# Reshaping a nanobody against a DUF1810 protein

A helix tyrosine stands out in this site on the target, a DUF1810 domain-containing protein from Bacteroidota: both CDR1 and CDR3 of the starting nanobody reach it. All structures and binding outcomes here are computed predictions, and none has been checked by experiment.

Target sequence: MVKATALTEIKSGRKRSHWMWYVFPQIAGLGCSDMAKGYAIADLAEATDYLAHPVPGKRIKEITAALLGLDSHNAPQVMDNPDDLKLRPSMTLFALVEGAGSVLEAVLKKYFDGHKDQATIQLIR

Starting nanobody: QVQLQESGGGLVQPGGSLRLSCAASGSVSSENPMGWYRQAPGKQREQVATIKFLGSTDYADSVKGRFTISRDNAKNTVYLQMNSLKPEDTAVYYCNAQVVDPDRPPYSSWGQGTQVTVSS

Structure prediction before any mutation:
């Protein structure tokens, strides 16, 4: 359900509903709310398990690939505020996973000029 | 919608054990973080233990080593095993889930609570 909704919206060029926490989680320590803590990825080992998982791992890869297929390079236009601010940290985290593939780095290049989220890098250490 | 039903509370002597259960229904699945909070009379609700989708857990300092949270994904149920109970553990214990629903902003869902009383 969440994957089909998210994929349809991204393919149409714009996120319209609430699914960010399921699809693009971030490293622990960036947010303080119970929601942020509950969905946070604890470390690189958990990020690896997330990408290998047949449900959320397939979901993040498919939706990330759909983001690459858009004509737009404008994260706020595609993701809306504040969810556009969650994309770079999430892509930074998962791009550091060994064997993650090129899709995650390509999203960073397309939407963020290849600039990684430094707060995420510091928290992974 | 989302329903969380707690059970397993009761009266127990200091040093005893209880096991709380929280059955989730509706739009809650194993991907939703869940946990236990408690509220003693005259105090604010506090986190006791949480469990995330991939199994990592977090505990309040006051319960570390004594309480264990676990999840049975097939039953959509979260448990709190409470050992070495103390009078200070007396509270209403609430189940919580962090819900993501496409139709509304993410929110916390709460059960009705189950009373735990630790007394001689």
């Amino acid at each position: 359900m969440v994957k089909a909704t998210a994929l349809t919206e991204i393919k149409s060029g714009r996120k319209r509903s609430h699914w960010m926490w399921y699809v693009f989680p971030q490293i622990a320590g960036l947010g303080c709310s119970d929601m942020a803590k509950g969905y946070a990825i604890a470390d690189l080992a958990e990020a690896t398990d997330y990408l290998a998982h047949p449900v959320p791992g397939k979901r993040i890869k498919e939706i990330t690939a759909a983001l690459l297929g858009l004509d737009s390079h404008n994260a706020p236009q595609v993701m809306d505020n504040p969810d556009d601010l969650k994309l770079r940290p999430s892509m930074t985290l998962f791009a550091l996973v060994e064997g993650a593939g090129s899709v995650l780095e390509a999203v960073l290049k397309k939407y963020f000029d290849g600039h990684k989220d430094q707060a995420t890098i510091q928290l992974i250490r | 919608q989302v329903q969380l039903q707690e059970s397993g509370g009761g009266l127990v002597q200091p040093g005893g054990s209880l096991r709380l259960s929280c059955a989730a229904s509706g739009s809650v699945s194993s991907e939703n973080p869940m946990g236990w909070y408690r509220q003693a009379p005259g105090k604010q609700r506090e986190q006791v233990a949480t469990i995330k989708f991939l199994g990592s857990t977090d505990y309040a300092d006051s319960v570390k080593g004594r309480f264990t949270i676990s999840r049975d994904n097939a039953k959509n149920t979260v448990y709190l095993q409470m050992n070495s109970l103390k009078p200070e553990d007396t509270a209403v214990y609430y189940c919580n889930a962090q819900v993501v629903d496409p139709d509304r902003p993410p929110y916390s869902s709460w059960g009705q609570g189950t009373q735990v009383t630790v007394s001689s």

Numbering runs sequentially along each chain, with no antibody scheme. The tyrosine is target Tyr39. CDR3 also covers target His18, Trp21, Tyr22 and Met35, while CDR2 follows the target from Gly38 to Pro56. Every swap is in the nanobody, and each variant is compared with the baseline, the best design so far.

## Arginine in place of Lys52

This CDR2 swap is expected to help, and it enters the baseline. Lysine packs against target Gly38 and hydrogen bonds to the Ala40 backbone. Arginine lies against both and bonds to the target's Lys37 backbone instead, while binder Ser56 gains a bond to target Glu46. The longer, flat-tipped side chain may fit better over these small residues.

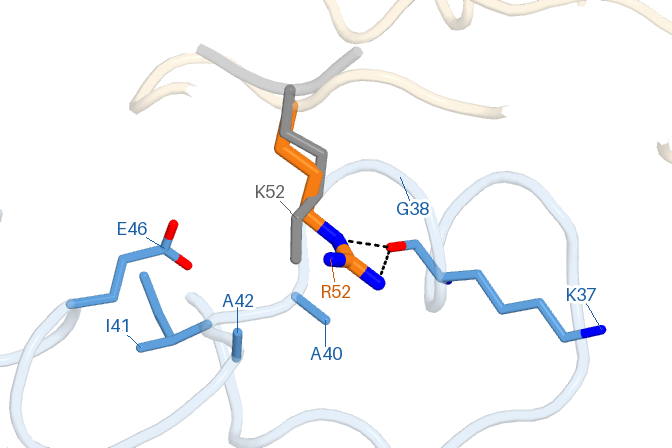
Arginine (orange) in place of Lys52 (gray), with target Lys37, Gly38 and Ala40 in blue. The close-ups each come from a single predicted structure, whose polar contacts are dashed; a bond that most other predictions lack is treated as absent in the text.

## Alanine in place of Val100

The swap is predicted to be tolerated, and the baseline stays. In CDR3, valine touches target Trp21, Tyr22 and Tyr39, whereas alanine reaches only Tyr22. Binder Asn32 also loses its bond to that tyrosine, so these lost contacts seem to contribute little.

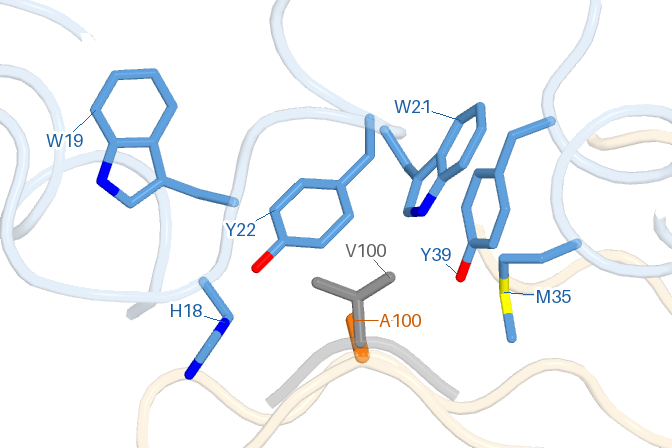
Alanine in place of Val100, near target Trp21, Tyr22 and Tyr39.

## Valine in place of Glu31 and Leu54, methionine in place of Phe53

This variant scores far below the baseline. Beforehand, Glu31 forms a salt bridge with target Arg59, Phe53 meets target His53 and Pro56, and Leu54 rests on target Glu46, Asp49 and Tyr50. The variant cannot be placed reliably, and no single swap can be blamed.

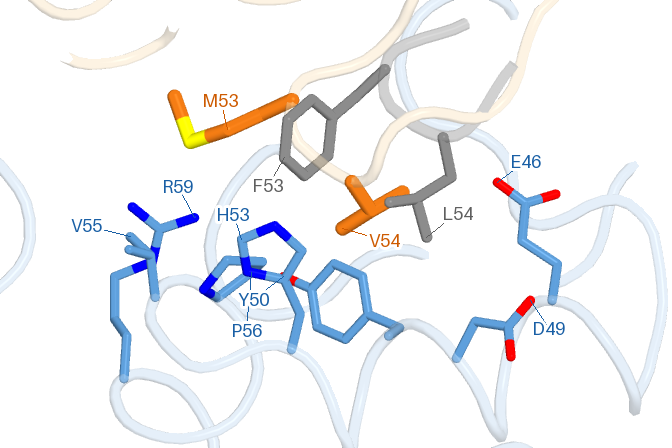
Valine in place of Leu54 and methionine in place of Phe53, near target Tyr50, His53 and Pro56.

## Valine in place of Pro102

Predicted binding is essentially unchanged, so proline stays. Both residues join CDR3 to target His18 through a backbone-to-backbone hydrogen bond, which needs no particular side chain. Valine adds packing against target Val2 and Thr5 without evident benefit.

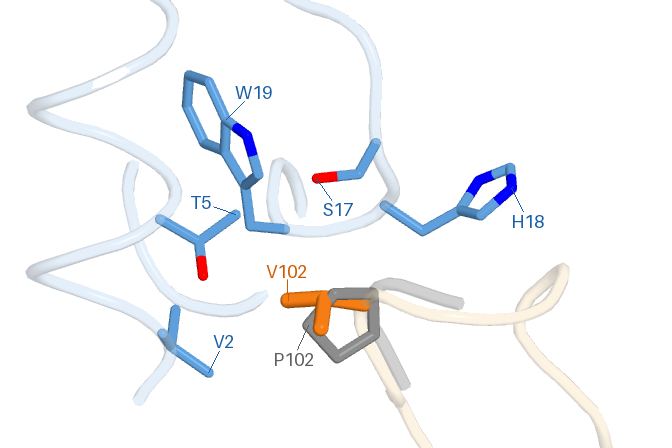
Valine in place of Pro102, near target Val2, Thr5 and His18.

## Asparagine in place of Arg52, glycine in place of Phe53, tyrosine in place of Asp101

The result is expected to be a weaker binder. Asn52 trades arginine's contacts for a bond to target Glu46, and glycine has no ring to cover target His53 and Pro56. Position 101 only grazes target His18 either way. The binder's framework Tyr37 also loses its bond to target Asp34. The CDR2 losses are plausible causes, though neither is isolated.

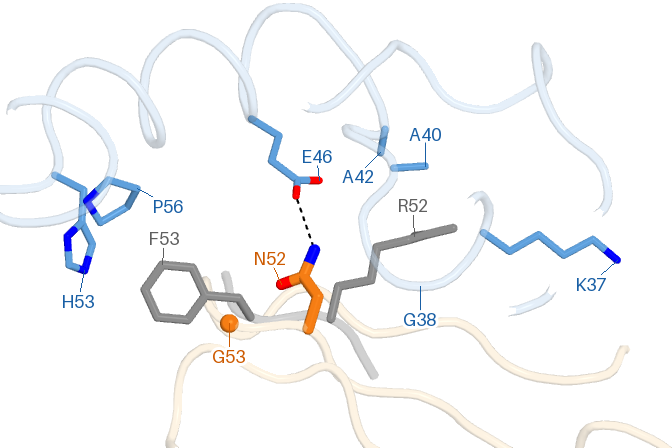
Asparagine in place of Arg52 and glycine in place of Phe53, near target Gly38, Glu46 and His53.

## Tryptophan in place of Leu54

Tryptophan is expected to hurt. It keeps target Tyr50, reaches Ile41 and His53, and hydrogen bonds to Glu46, but gives up Asp49. Elsewhere, binder Tyr37 stops packing against target Asp34. Perhaps the bulky ring shifts the nanobody enough to outweigh its local gains.

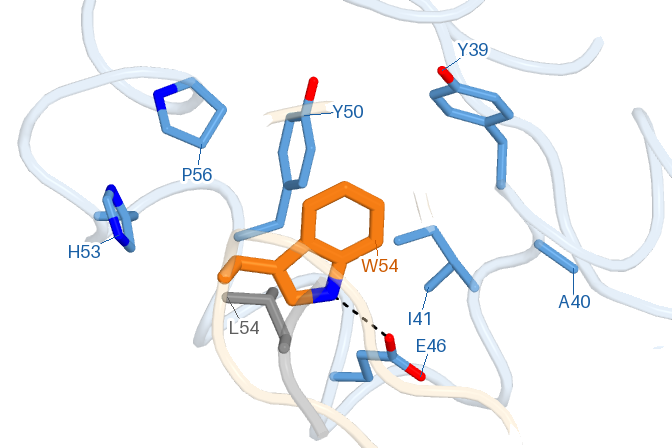
Tryptophan in place of Leu54, near target Ile41, Glu46, Tyr50 and His53.

## Glutamine in place of Arg52

This swap is predicted to be very damaging. Glutamine preserves the contacts with target Lys37 and Gly38 but misses Ala40, and binder Tyr37 loses its bond to target Asp34. Shorter reach and lost charge may both matter, since the contact changes alone look modest for such a drop.

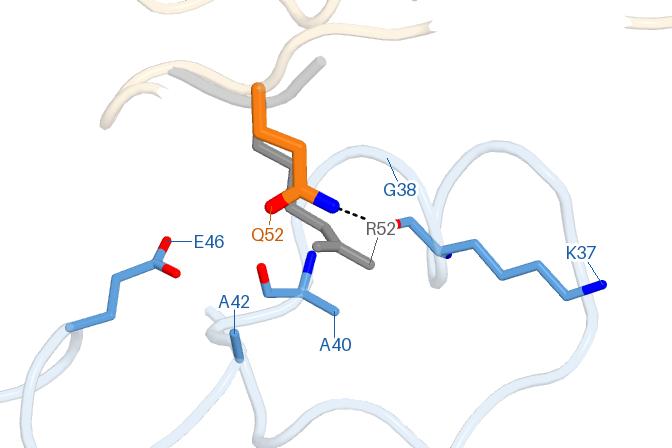
Glutamine in place of Arg52, near target Lys37, Gly38 and Ala40.

## Aspartate in place of Pro102

The variant scores about level with the baseline and is not kept. Aspartate retains the backbone bond to target His18, touches Val2, and hydrogen bonds to Thr5 and Tyr22. Binder Asn32 loses its own bond to target Tyr22. The new polar contacts may only repay the cost of pulling a carboxylate from water.

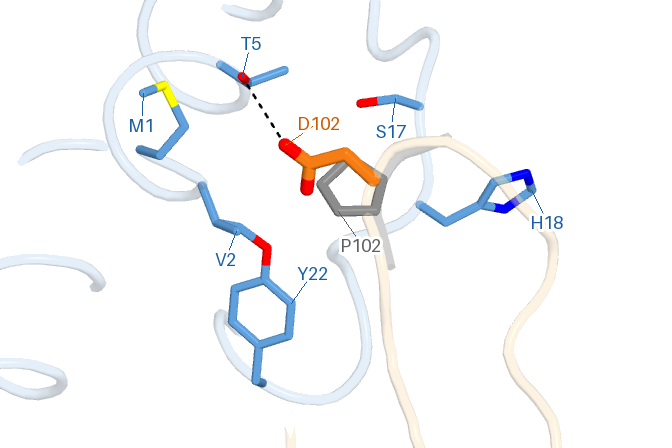
Aspartate in place of Pro102, near target Thr5, His18 and Tyr22.

## Leucine in place of Asn32, methionine in place of Gln98, alanine in place of Val100

This combination is expected to be a stronger binder and becomes the baseline. Leu32 gives up CDR1's hydrogen bonds to target Tyr22 and Tyr39, while Ala100 touches both rings. Met98 keeps glutamine's packing against target Asp34 and Met35 and its backbone bond to Tyr39, but now leans on Gly38 instead of Tyr39. A less polar surface may suit this patch. Alanine alone makes no difference, which points to the other swaps or their interplay.

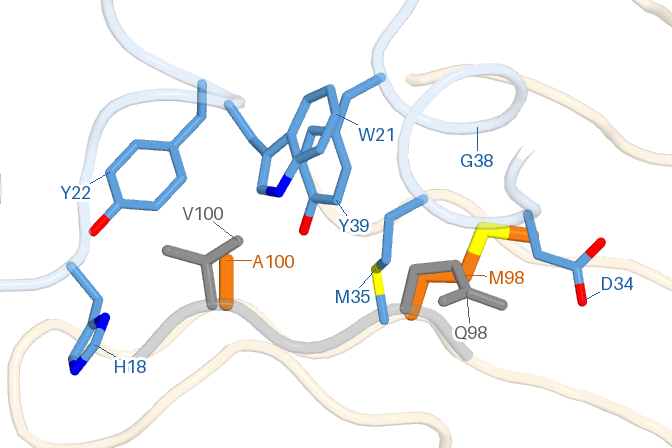
Methionine in place of Gln98 and alanine in place of Val100, near target Tyr22, Met35 and Tyr39.

## Proline in place of Leu54, glycine in place of Ser56, glutamate in place of Asp101

Together these swaps are expected to hurt. Proline exchanges leucine's packing for a contact with target His53, glycine drops serine's bonds to target Glu46, and position 101 stays peripheral. Binder Arg52 gains a salt bridge to target Glu46 but releases the Lys37 backbone, and binder Tyr37 leaves target Asp34.

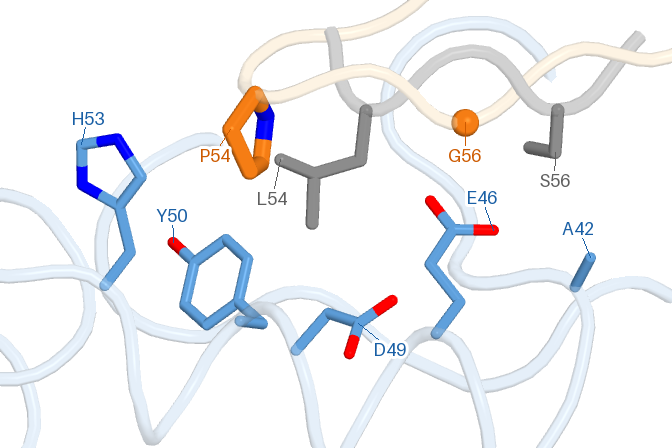
Proline in place of Leu54 and glycine in place of Ser56, near target Glu46, Tyr50 and His53.

## Proline in place of Leu54

Alone, proline scores far below the baseline. Leucine lies along target Glu46, Asp49 and Tyr50, whereas this variant has no dependable binding geometry. Proline offers less reach and may distort CDR2. The contacts do not explain why it fares less badly in the preceding combination.

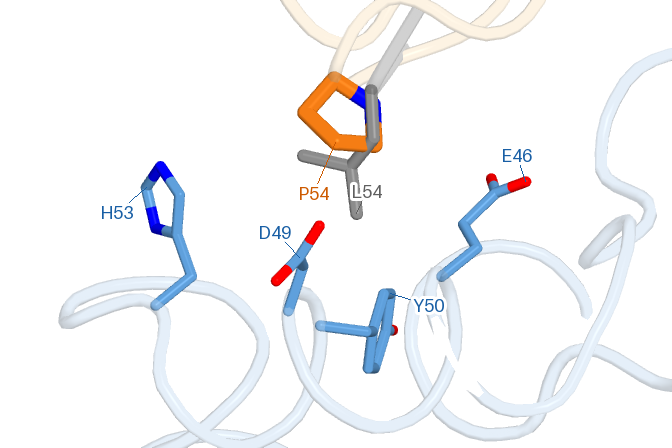
Proline in place of Leu54, near target Glu46, Asp49 and Tyr50.

## Valine in place of Arg52 and Pro102, threonine in place of Arg104

This is expected to be a much weaker binder. Val52 loses the bond to target Lys37 and only skims Gly38 and Ala40, and binder Tyr37 again leaves target Asp34. Val102 adds target Thr5 and Trp19, while position 104 remains marginal. Since Val102 is tolerated in an earlier baseline, losing Arg52 is the likeliest cause.

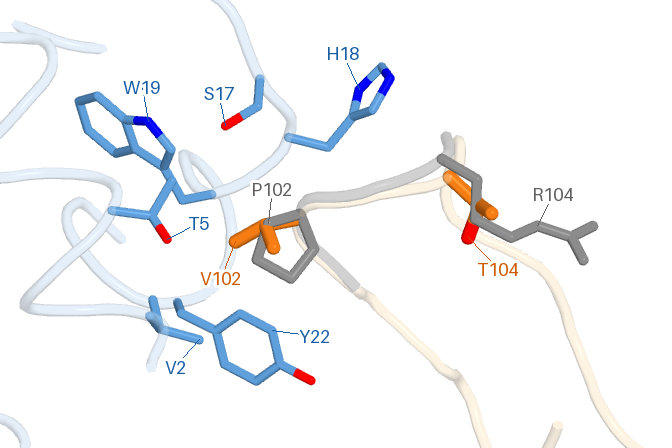
Valine in place of Pro102 and threonine in place of Arg104, near target Thr5, His18 and Trp19.

## Tyrosine in place of Phe53, glycine in place of Ser56, arginine in place of Ser108

The set is predicted to be severely damaging, and no credible complex emerges. It adds a hydroxyl to the ring facing target His53 and Pro56, removes one bonded to target Glu46, and puts a large cation near target Met35. Any of these could contribute.

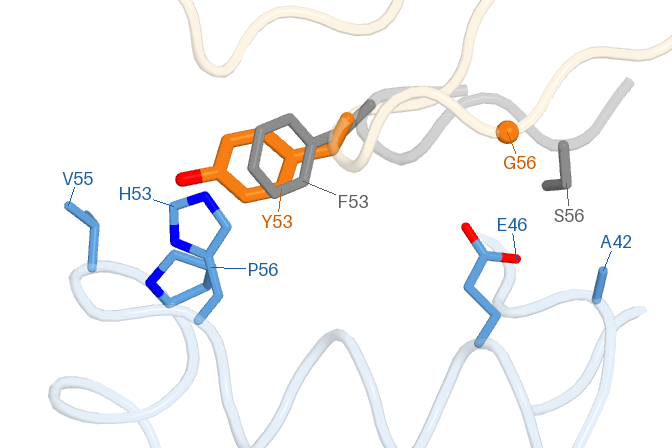
Tyrosine in place of Phe53 and glycine in place of Ser56, near target Glu46, His53 and Pro56.

## Tyrosine in place of Leu32, threonine in place of Asp101, isoleucine in place of Pro102

This variant scores above the baseline, and all three swaps carry forward. Where proline touches target Val2, isoleucine packs against Thr5, Ser17 and Trp19. It keeps the bond to target His18 and adds a backbone bond to Tyr22. Binder Tyr32 and Thr101 make only glancing contact. Isoleucine's branched hydrocarbon is a tempting explanation, but it is never tested alone.

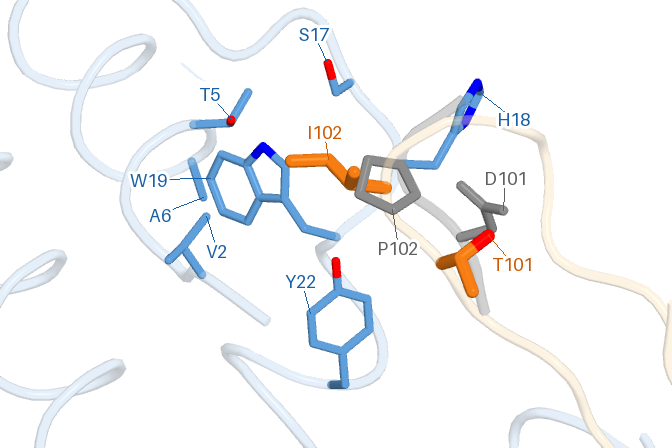
Isoleucine in place of Pro102 and threonine in place of Asp101, near target Thr5, Ser17, His18 and Trp19.

## Tyrosine in place of Arg52, glutamate in place of Gly55, lysine in place of Arg104

These swaps are expected to hurt badly, and they leave the nanobody's placement uncertain. A rigid ring may be unable to follow arginine over target Gly38 and Ala40. Gly55 sits beside target Glu46, which could repel another glutamate, while Arg104 only brushes target His18.

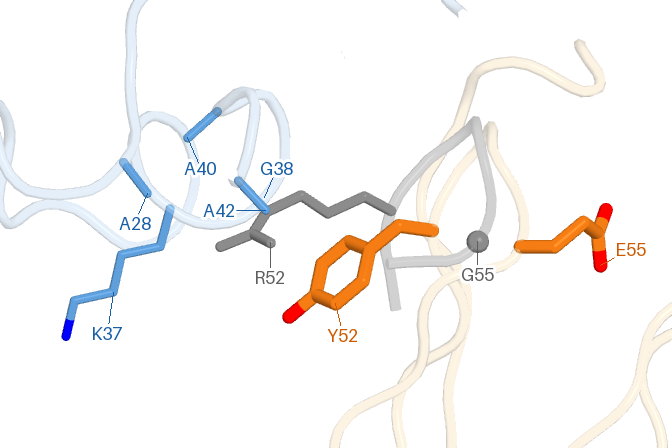
Tyrosine in place of Arg52 and glutamate in place of Gly55, near target Lys37, Gly38 and Ala40.

## Tyrosine in place of Phe53, serine in place of Gly55, lysine in place of Pro105

Here the nanobody scores far below the baseline. Tyr53 abandons target His53 and Pro56 for Gly38, Tyr39 and Arg59, possibly because its hydroxyl needs a polar partner. Ser55 makes no lasting contact, and Lys105 loses proline's packing against target His18. Either loop could account for the drop.

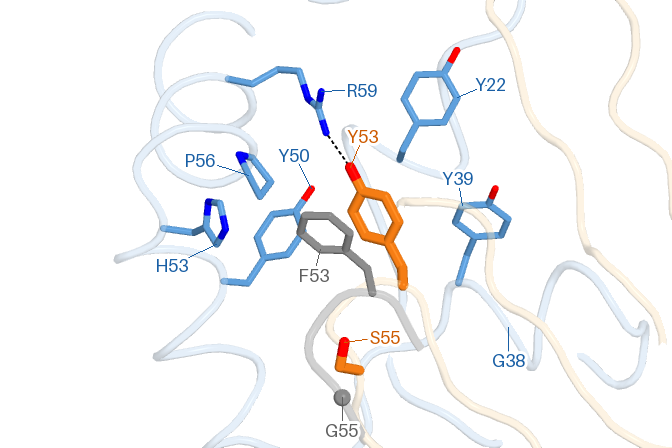
Tyrosine in place of Phe53 and serine in place of Gly55, near target Tyr39, His53, Pro56 and Arg59.

## Tyrosine in place of Pro33, arginine in place of Met98, serine in place of Thr101

The combination is predicted to be highly damaging, with no trustworthy docked arrangement. Binder Pro33 and Met98 both sit against target Gly38, where close approach probably leaves little room for a large ring or a charge. Thr101 has little contact to lose.

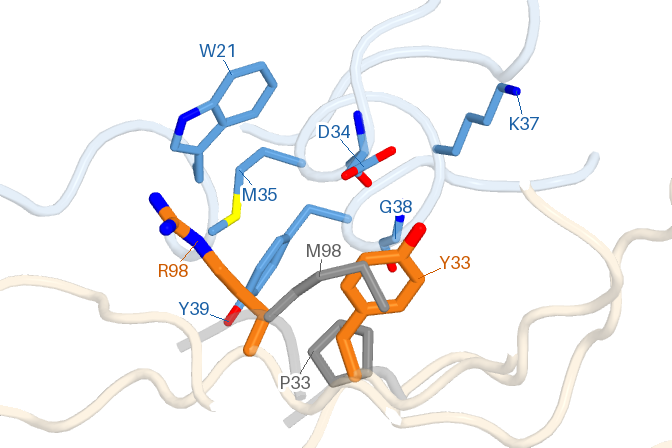
Arginine in place of Met98 and tyrosine in place of Pro33, overlaid on the earlier design's pose near target Met35, Gly38 and Tyr39.

## Leucine in place of Tyr32, lysine in place of Pro33, glutamate in place of Asp58

A much weaker binder is expected, and its position on the target is unresolved. Leu32 appears in an earlier baseline, and Asp58 only skims target Lys37. Suspicion therefore falls on Lys33, which puts a flexible, charged chain where compact proline meets target Gly38 and Tyr39.

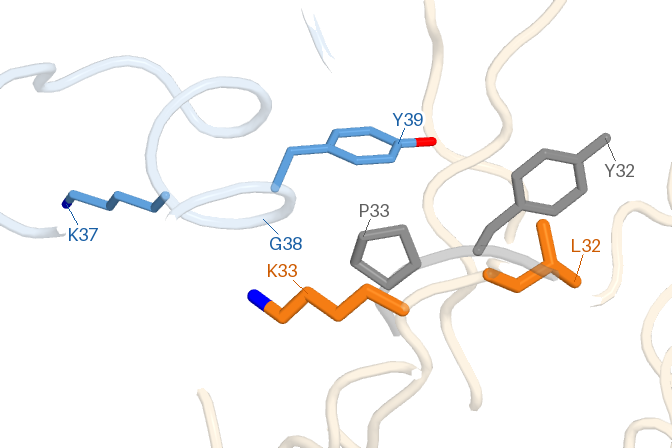
Lysine in place of Pro33 and leucine in place of Tyr32, near target Lys37, Gly38 and Tyr39.

## What the predictions favor

The best design carries Tyr32, Arg52, Met98, Ala100, Thr101 and Ile102. It scores far above the starting nanobody, and its interface is predicted with confidence.

Final sequence: QVQLQESGGGLVQPGGSLRLSCAASGSVSSEYPMGWYRQAPGKQREQVATIRFLGSTDYADSVKGRFTISRDNAKNTVYLQMNSLKPEDTAVYYCNAMVATIDRPPYSSWGQGTQVTVSS

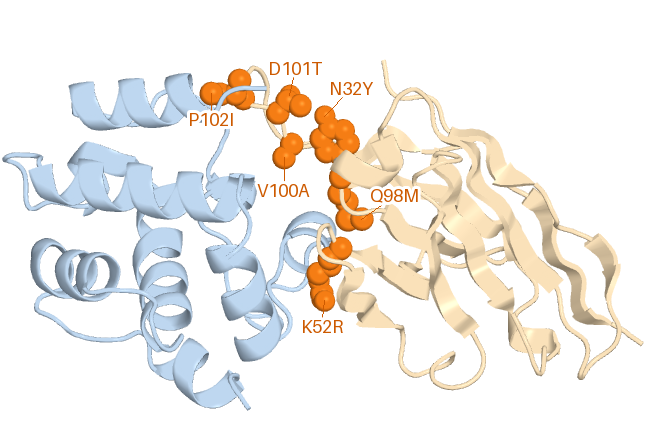
The final complex, with the target pale blue, the binder pale orange and the side chains changed from the start as orange spheres.

The clearest preferences lie in CDR2: arginine at 52 across target Lys37, Gly38 and Ala40, and medium-sized, aliphatic leucine at 54 against target Tyr50. Combined swaps suggest keeping phenylalanine at 53 for target His53 and Pro56, and serine at 56 for target Glu46.

Around target Tyr39, the predictions favor compact Pro33 and flexible, nonpolar Met98, with alanine sufficient at 100. Binder position 102 holds its backbone bond to target His18 with several side chains, and the best design uses isoleucine there. Framework Tyr37 is worth keeping against target Asp34, since variants that loosen this contact score below their baselines.

The predictions argue against shortening Arg52 or putting proline or tryptophan at 54. Less certainly, because these swaps only occur alongside others, they also disfavor tyrosine at 53 and bulk or charge at 33 and 98.